# Mutating a nanobody against a GIY-YIG nuclease family protein

The target is a GIY-YIG nuclease family protein from Gammaproteobacteria.

Target sequence: MGKNKKYSIYILECCDGSYYTGITSDLQHRVDVHNSAGKYCAQHTKSRRPVKLVFSISNIESGFLARSGEKYIKSLTRAKKEKLIANDENMINLLLKRIFNDDV

Starting nanobody, numbered sequentially along its chain: EVQLVESGGGLVQPGRSLTLSCAASGSISSKSLMGWYRQAPGKQRELVAAIVDSATIYADSVKGRFTISRDNAKNSIYLQMNSLRPEDTALYYCARGSTRRLGIHYWGQGTQVTVSS

Folding the sequences together gives this model.
């Protein structure tokens, strides 16, 4: 774990239409792992392949901020997740304020 | 109030590159949401890229081809656009969110990018 690692928060759309939210320091590799059903594939996506990356935030310097954002996205209703995936301006602003605190 | 001035648009052939610049009047915080949006004729405005601090978001259609960056010393953000395609043709806007209100509150006048042979 490097001190200068950069993190991504991401949403995958599974073949059954369900969404999976995760964080990683290597987004492309992590998406490939999800689709390969390899050793480190998450249980949710393993049986719901293929998966498609439908949303991401990259270059987050803090693992704590990335985990906080992931938790927030997981708490959203499906309708709000769909707005986020569609890059709705208000949902993007809410997410970024949540990740970078209320002062932003 | 913040004023945003875009530059760098133009007519280019497919596969070429352009760099858009957006200069902000006054000081901008690295924690301010800044971004690039685009609107093609007859289409809704769409996000291209956004940046807060070092964190970035890209539209799927531009990921891997476009890079947003910020230069705090120059009060500017940039959009490096590589491997341009005809479907990237649009009016590109610099945008800034407000720390006090939700949403984008400041827009530039836009710079035209046309990708055509």

All structures and outcomes here are predictions from a structural model, plausible but untested by experiment.

## T56P

Placing proline in the binder's CDR2 with T56P is expected to hurt greatly compared with the starting nanobody, our first reference. Binder T56 forms a backbone-to-backbone hydrogen bond with target S58, whereas the mutant cannot be placed reliably on the target. Proline lacks an amide hydrogen and restricts the backbone, and either property could spoil this pairing with a target strand.

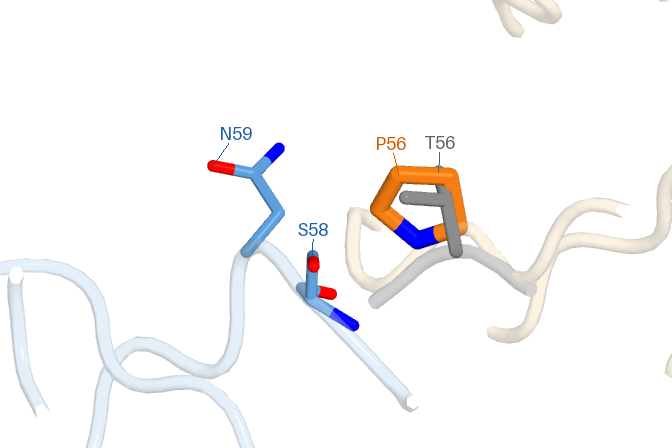
T56P laid onto the reference pose, with the old side chain gray, the new one orange, and target S58 and N59 blue. These views use one predicted model apiece and draw its polar contacts as dashes; a bond that most other predictions lack is treated as absent in the text.

## T56H and I57N

The CDR2 mutations T56H and I57N are together expected to hurt badly. In the reference, binder I57 rests against a hydrophobic patch made of target F55, I57, I92 and L96. The new design has no dependable pose. Polar asparagine probably suits that patch poorly, although histidine could also disturb the neighboring backbone bond.

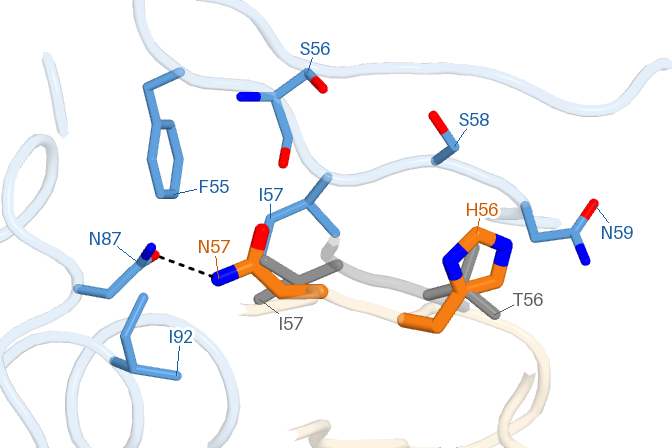
T56H and I57N near target F55, I57, S58 and I92.

## L102P

In CDR3, L102P is expected to make little difference. Leucine lies against target N93 and L94, while proline only grazes target N90 and N93. Two gains elsewhere may offset the loss: binder G103 makes a backbone hydrogen bond to target N90, and binder D53 meets target F100. The reference stays the same.

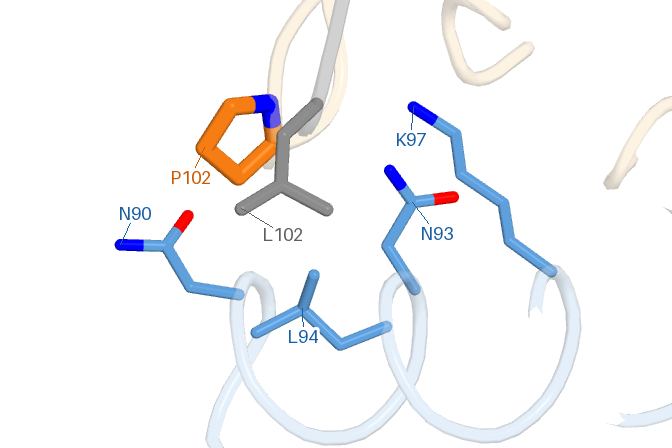
L102P beside target N90, N93, L94 and K97.

## S98T and G103V

No real change is expected from pairing S98T with G103V in CDR3. Neither serine nor threonine at binder position 98 keeps a lasting contact with the target. Valine gives up glycine's backbone hydrogen bond to target N93, and binder Y37 stops packing against target E89. These contacts appear dispensable here, but neither mutation is kept.

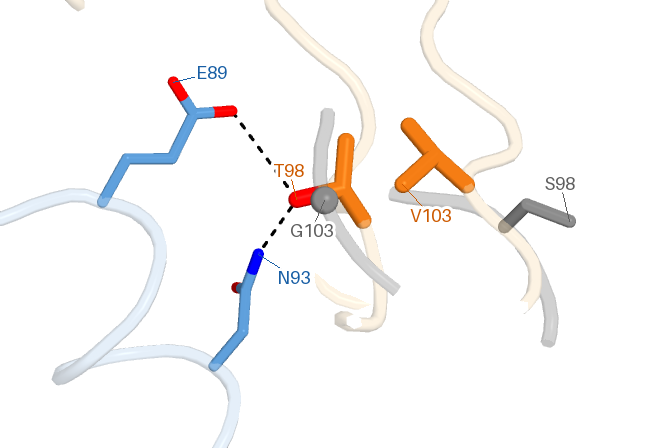
S98T and G103V near target E89 and N93, with the old binder laid onto the new pose.

## D53R and I104M

Combining D53R in CDR2 with I104M in CDR3 is expected to help greatly. Binder D53 holds a negative charge close to another on target E61. Arginine replaces that likely repulsion with a salt bridge and also leans on target F100.

At binder position 104, isoleucine has no persistent contact, while methionine touches target E89 and hydrogen-bonds to it through the backbone. Binder A55 loses contact with target I60, as does binder I57 with target L96. The charge reversal is an attractive explanation, but this design cannot separate the two mutations. Both enter the new reference.

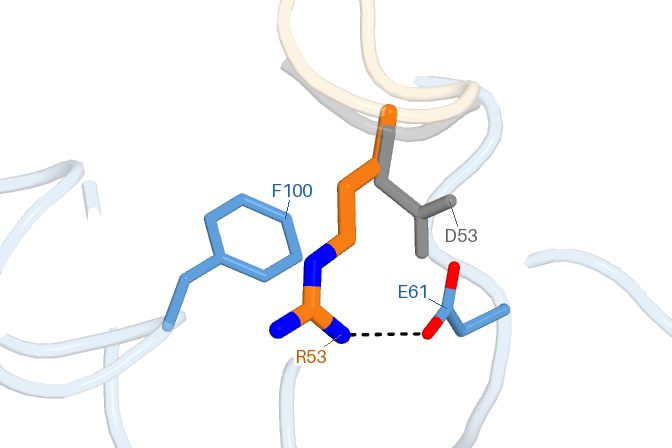
D53R with target E61 and F100.

## R53Y and A55L

A design carrying R53Y and A55L, both in CDR2, is expected to hurt binding severely. Tyrosine cannot reproduce arginine's salt bridge to target E61, and leucine adds bulk where alanine sits against target I57 and F100. No trustworthy pose emerges, and either mutation could be responsible.

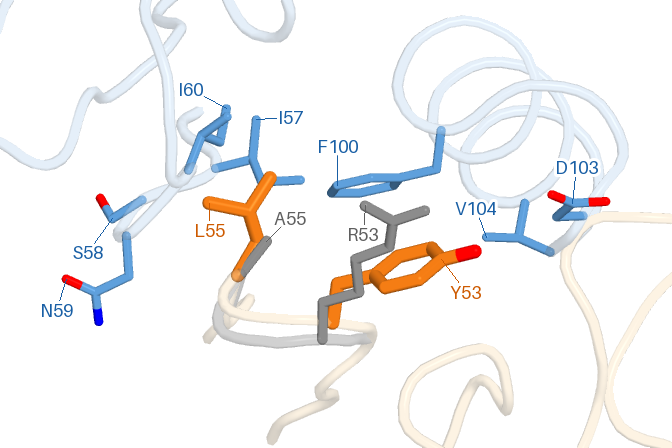
R53Y and A55L laid onto the reference pose, near target I57, I60, F100 and D103.

## R53W

On its own, R53W is expected to hurt. Tryptophan preserves the contact with target F100 but loses the salt bridge to target E61. Although binder I57 regains target L96, hydrophobic contact apparently cannot make up for the missing charge pair.

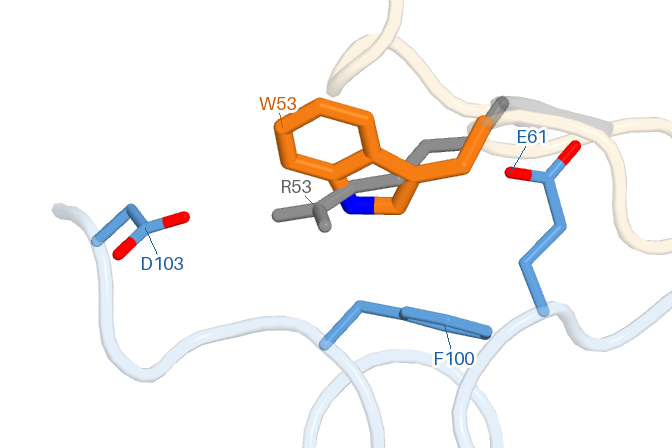
R53W beside target E61, F100 and D103.

## R53K

Lysine at the same position, R53K, is also expected to hurt. It keeps both the positive charge and the contact with target F100, yet forms no salt bridge with target E61. Charge alone thus seems insufficient, and arginine's longer reach and broad guanidinium group may be what let it engage both residues. The reference retains R53.

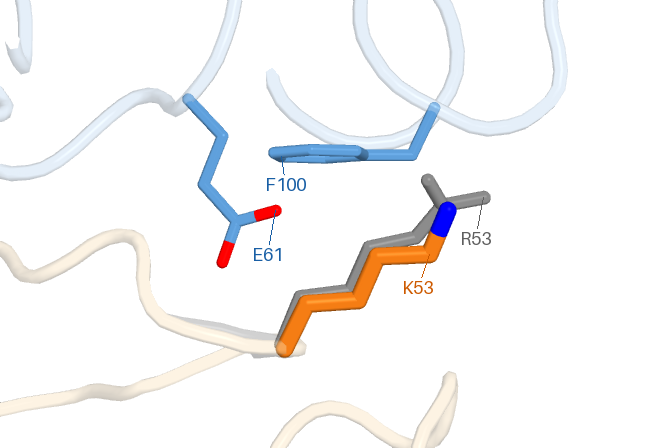
R53K with target E61 and F100.

## G103N

The CDR3 mutation G103N is expected to leave binding much as it is. Glycine only skims target E89, N90 and N93 in this reference, whereas asparagine settles against E89. Binder A55 and I57 recover target I60 and L96, respectively, and binder L102 trades contact with target N90 for a backbone hydrogen bond to N93. The added contacts bring no predicted advantage, so glycine stays.

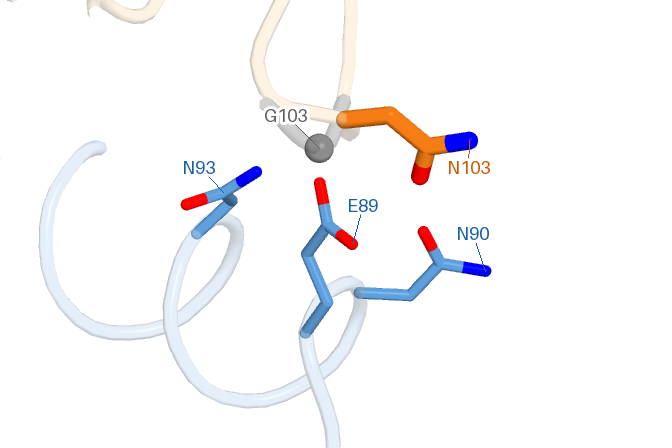
G103N near target E89, N90 and N93.

## I57E and L102G

Together, I57E in CDR2 and L102G in CDR3 are expected to hurt greatly, leaving no reliable pose. Glutamate brings a charge to where isoleucine meets target I57 and I92, while glycine removes the side chain lying along target N90, N93 and L94. Burying a charge is costly, and the earlier tolerance of L102P makes I57E the likelier cause, though it is not tested alone.

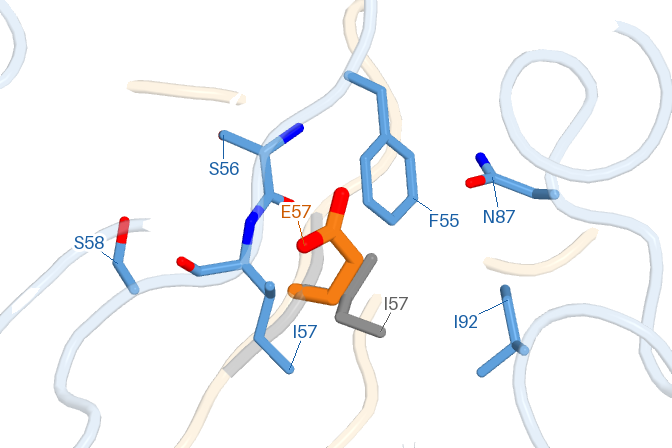
I57E laid onto the reference pose, near target F55, I57 and I92.

## A55L

With binder R53 left in place, A55L is expected to hurt badly. Alanine's methyl group fits against target I57 and F100, and with leucine the model finds no convincing placement. The space is probably too tight for a large side chain. This mutation would suffice to explain the earlier outcome with R53Y, though that does not show tyrosine to be harmless.

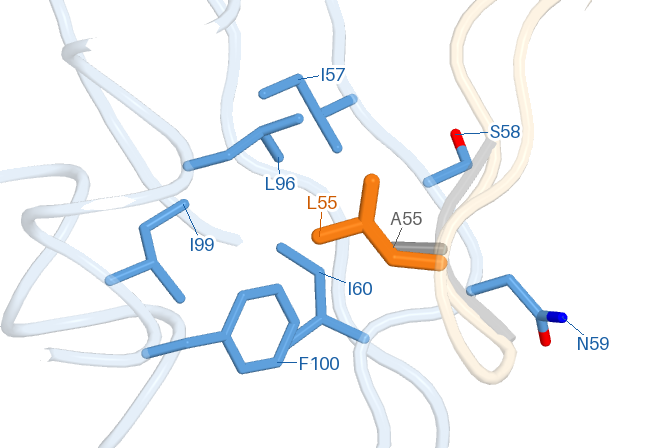
A55L among target I57, I60, L96, I99 and F100.

## M104V

M104V in CDR3 is expected neither to help nor to hurt. Methionine's packing and backbone hydrogen bond with target E89 give way to glancing contacts with target E89 and N93. The reference keeps methionine, but its apparent dispensability points to D53R as the main source of their joint gain.

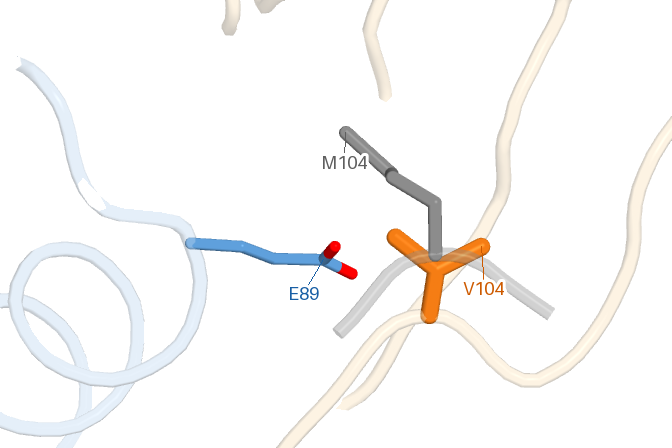
M104V beside target E89.

## R53N and G103E

Introducing R53N in CDR2 alongside G103E in CDR3 is expected to hurt severely. Asparagine loses the salt bridge to target E61 and hardly reaches target F100, while glutamate only brushes target N93. Binder L102 exchanges target N90 for contact with K97 and a backbone hydrogen bond to N93, and binder I57 regains target L96. Losing arginine fits the other results at position 53, but the added negative charge may contribute too.

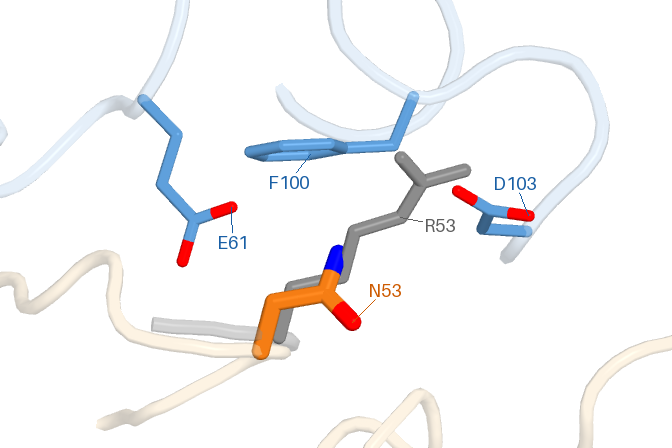
R53N near target E61, F100 and D103.

## L33R

In CDR1, L33R is expected to help, and this design becomes the reference. Leucine touches only target L96. Arginine keeps that contact, extends along target N93, K97 and D102, hydrogen-bonds to N93 and forms a salt bridge with D102. Its hydrocarbon stem seems to stand in for leucine while its tip finds polar partners, apparently outweighing the nearby positive charge of target K97.

Elsewhere, new hydrogen bonds link binder S29 to target D103, binder R53 to the backbone of target F100, and the backbone of binder S54 to target N59. Binder L47 loses contact with target N87.

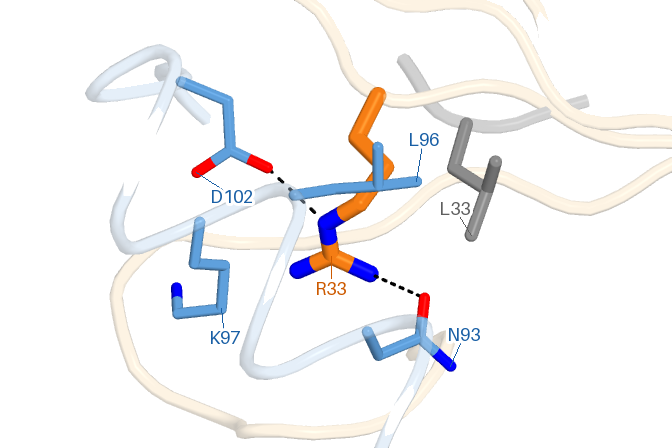
L33R with target N93, L96, K97 and D102.

## M104I

M104I restores the starting residue in CDR3 and is expected to help. Local contacts do not explain why, since methionine now only grazes target N93 and isoleucine only grazes target E89.

The benefit may be indirect. Target E89 gains a salt bridge from binder R33 and a hydrogen bond from binder Y37, while binder R53 adds a salt bridge to target D103. Binder R33 also escapes the like charge of target K97, although it stops packing against target N93 and binder S29 loses its hydrogen bond. Isoleucine is carried into the reference.

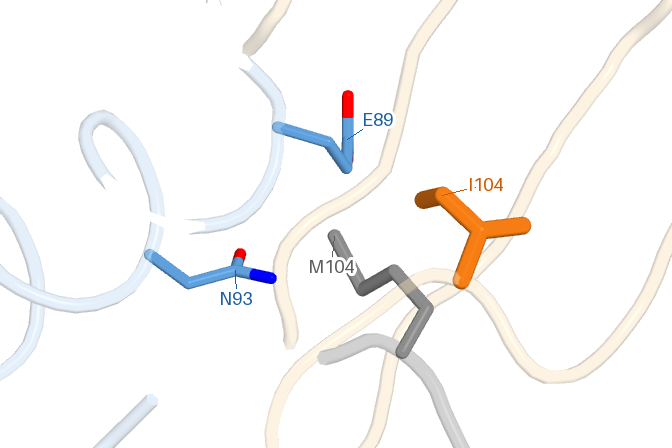
M104I beside target E89 and N93.

## R53G and L102M

The pairing of R53G in CDR2 with L102M in CDR3 is expected to hurt. Glycine forfeits the salt bridges to target E61 and D103 and the contact with F100. Methionine keeps leucine's contact with target N93 but loses K97. A new hydrogen bond from binder S54 to target E61 and contact between binder I57 and target F55 may soften the loss. Removing arginine is probably the larger cost, though the two mutations are not separated.

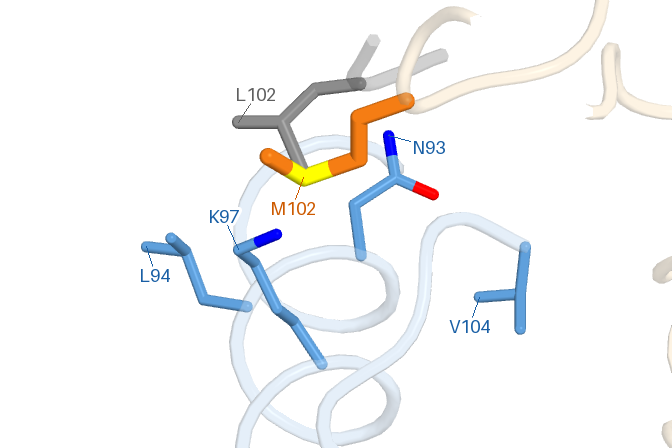
L102M near target N93, L94, K97 and V104.

## The best design: L33R and D53R

The best design differs from the start only by L33R and D53R. Together they are expected to help greatly, and the interface is predicted with confidence.

Final sequence: EVQLVESGGGLVQPGRSLTLSCAASGSISSKSRMGWYRQAPGKQRELVAAIVRSATIYADSVKGRFTISRDNAKNSIYLQMNSLRPEDTALYYCARGSTRRLGIHYWGQGTQVTVSS

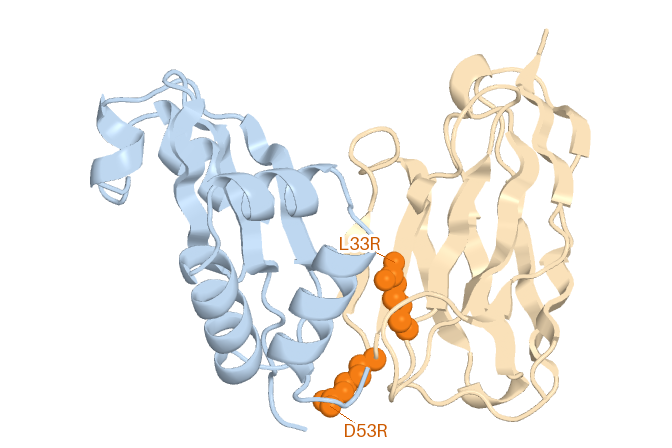
The whole final complex, with the target pale blue, the binder pale orange, and the side chains from L33R and D53R as orange spheres.

## What this target wants from a binder

The predictions favor arginine at two binder positions where a hydrophobic surface meets acidic residues. R53 lies against target F100 and bridges to E61 and D103, and neither lysine nor tryptophan matches it. R33 lies against target L96, hydrogen-bonds to N93 and bridges to E89.

In the rest of CDR2, they favor a small alanine at 55 against target I57, I60 and F100, a residue at 56 whose backbone can pair with target S58, and probably a hydrophobic side chain at 57. CDR3 appears more tolerant, although isoleucine is preferred to methionine at binder position 104 once R33 is present.

The changes to avoid in the binder are losing arginine at 53, adding bulk at 55 and placing proline at 56. Polar or charged residues at 57 also look unfavorable, though that evidence comes only from paired mutations.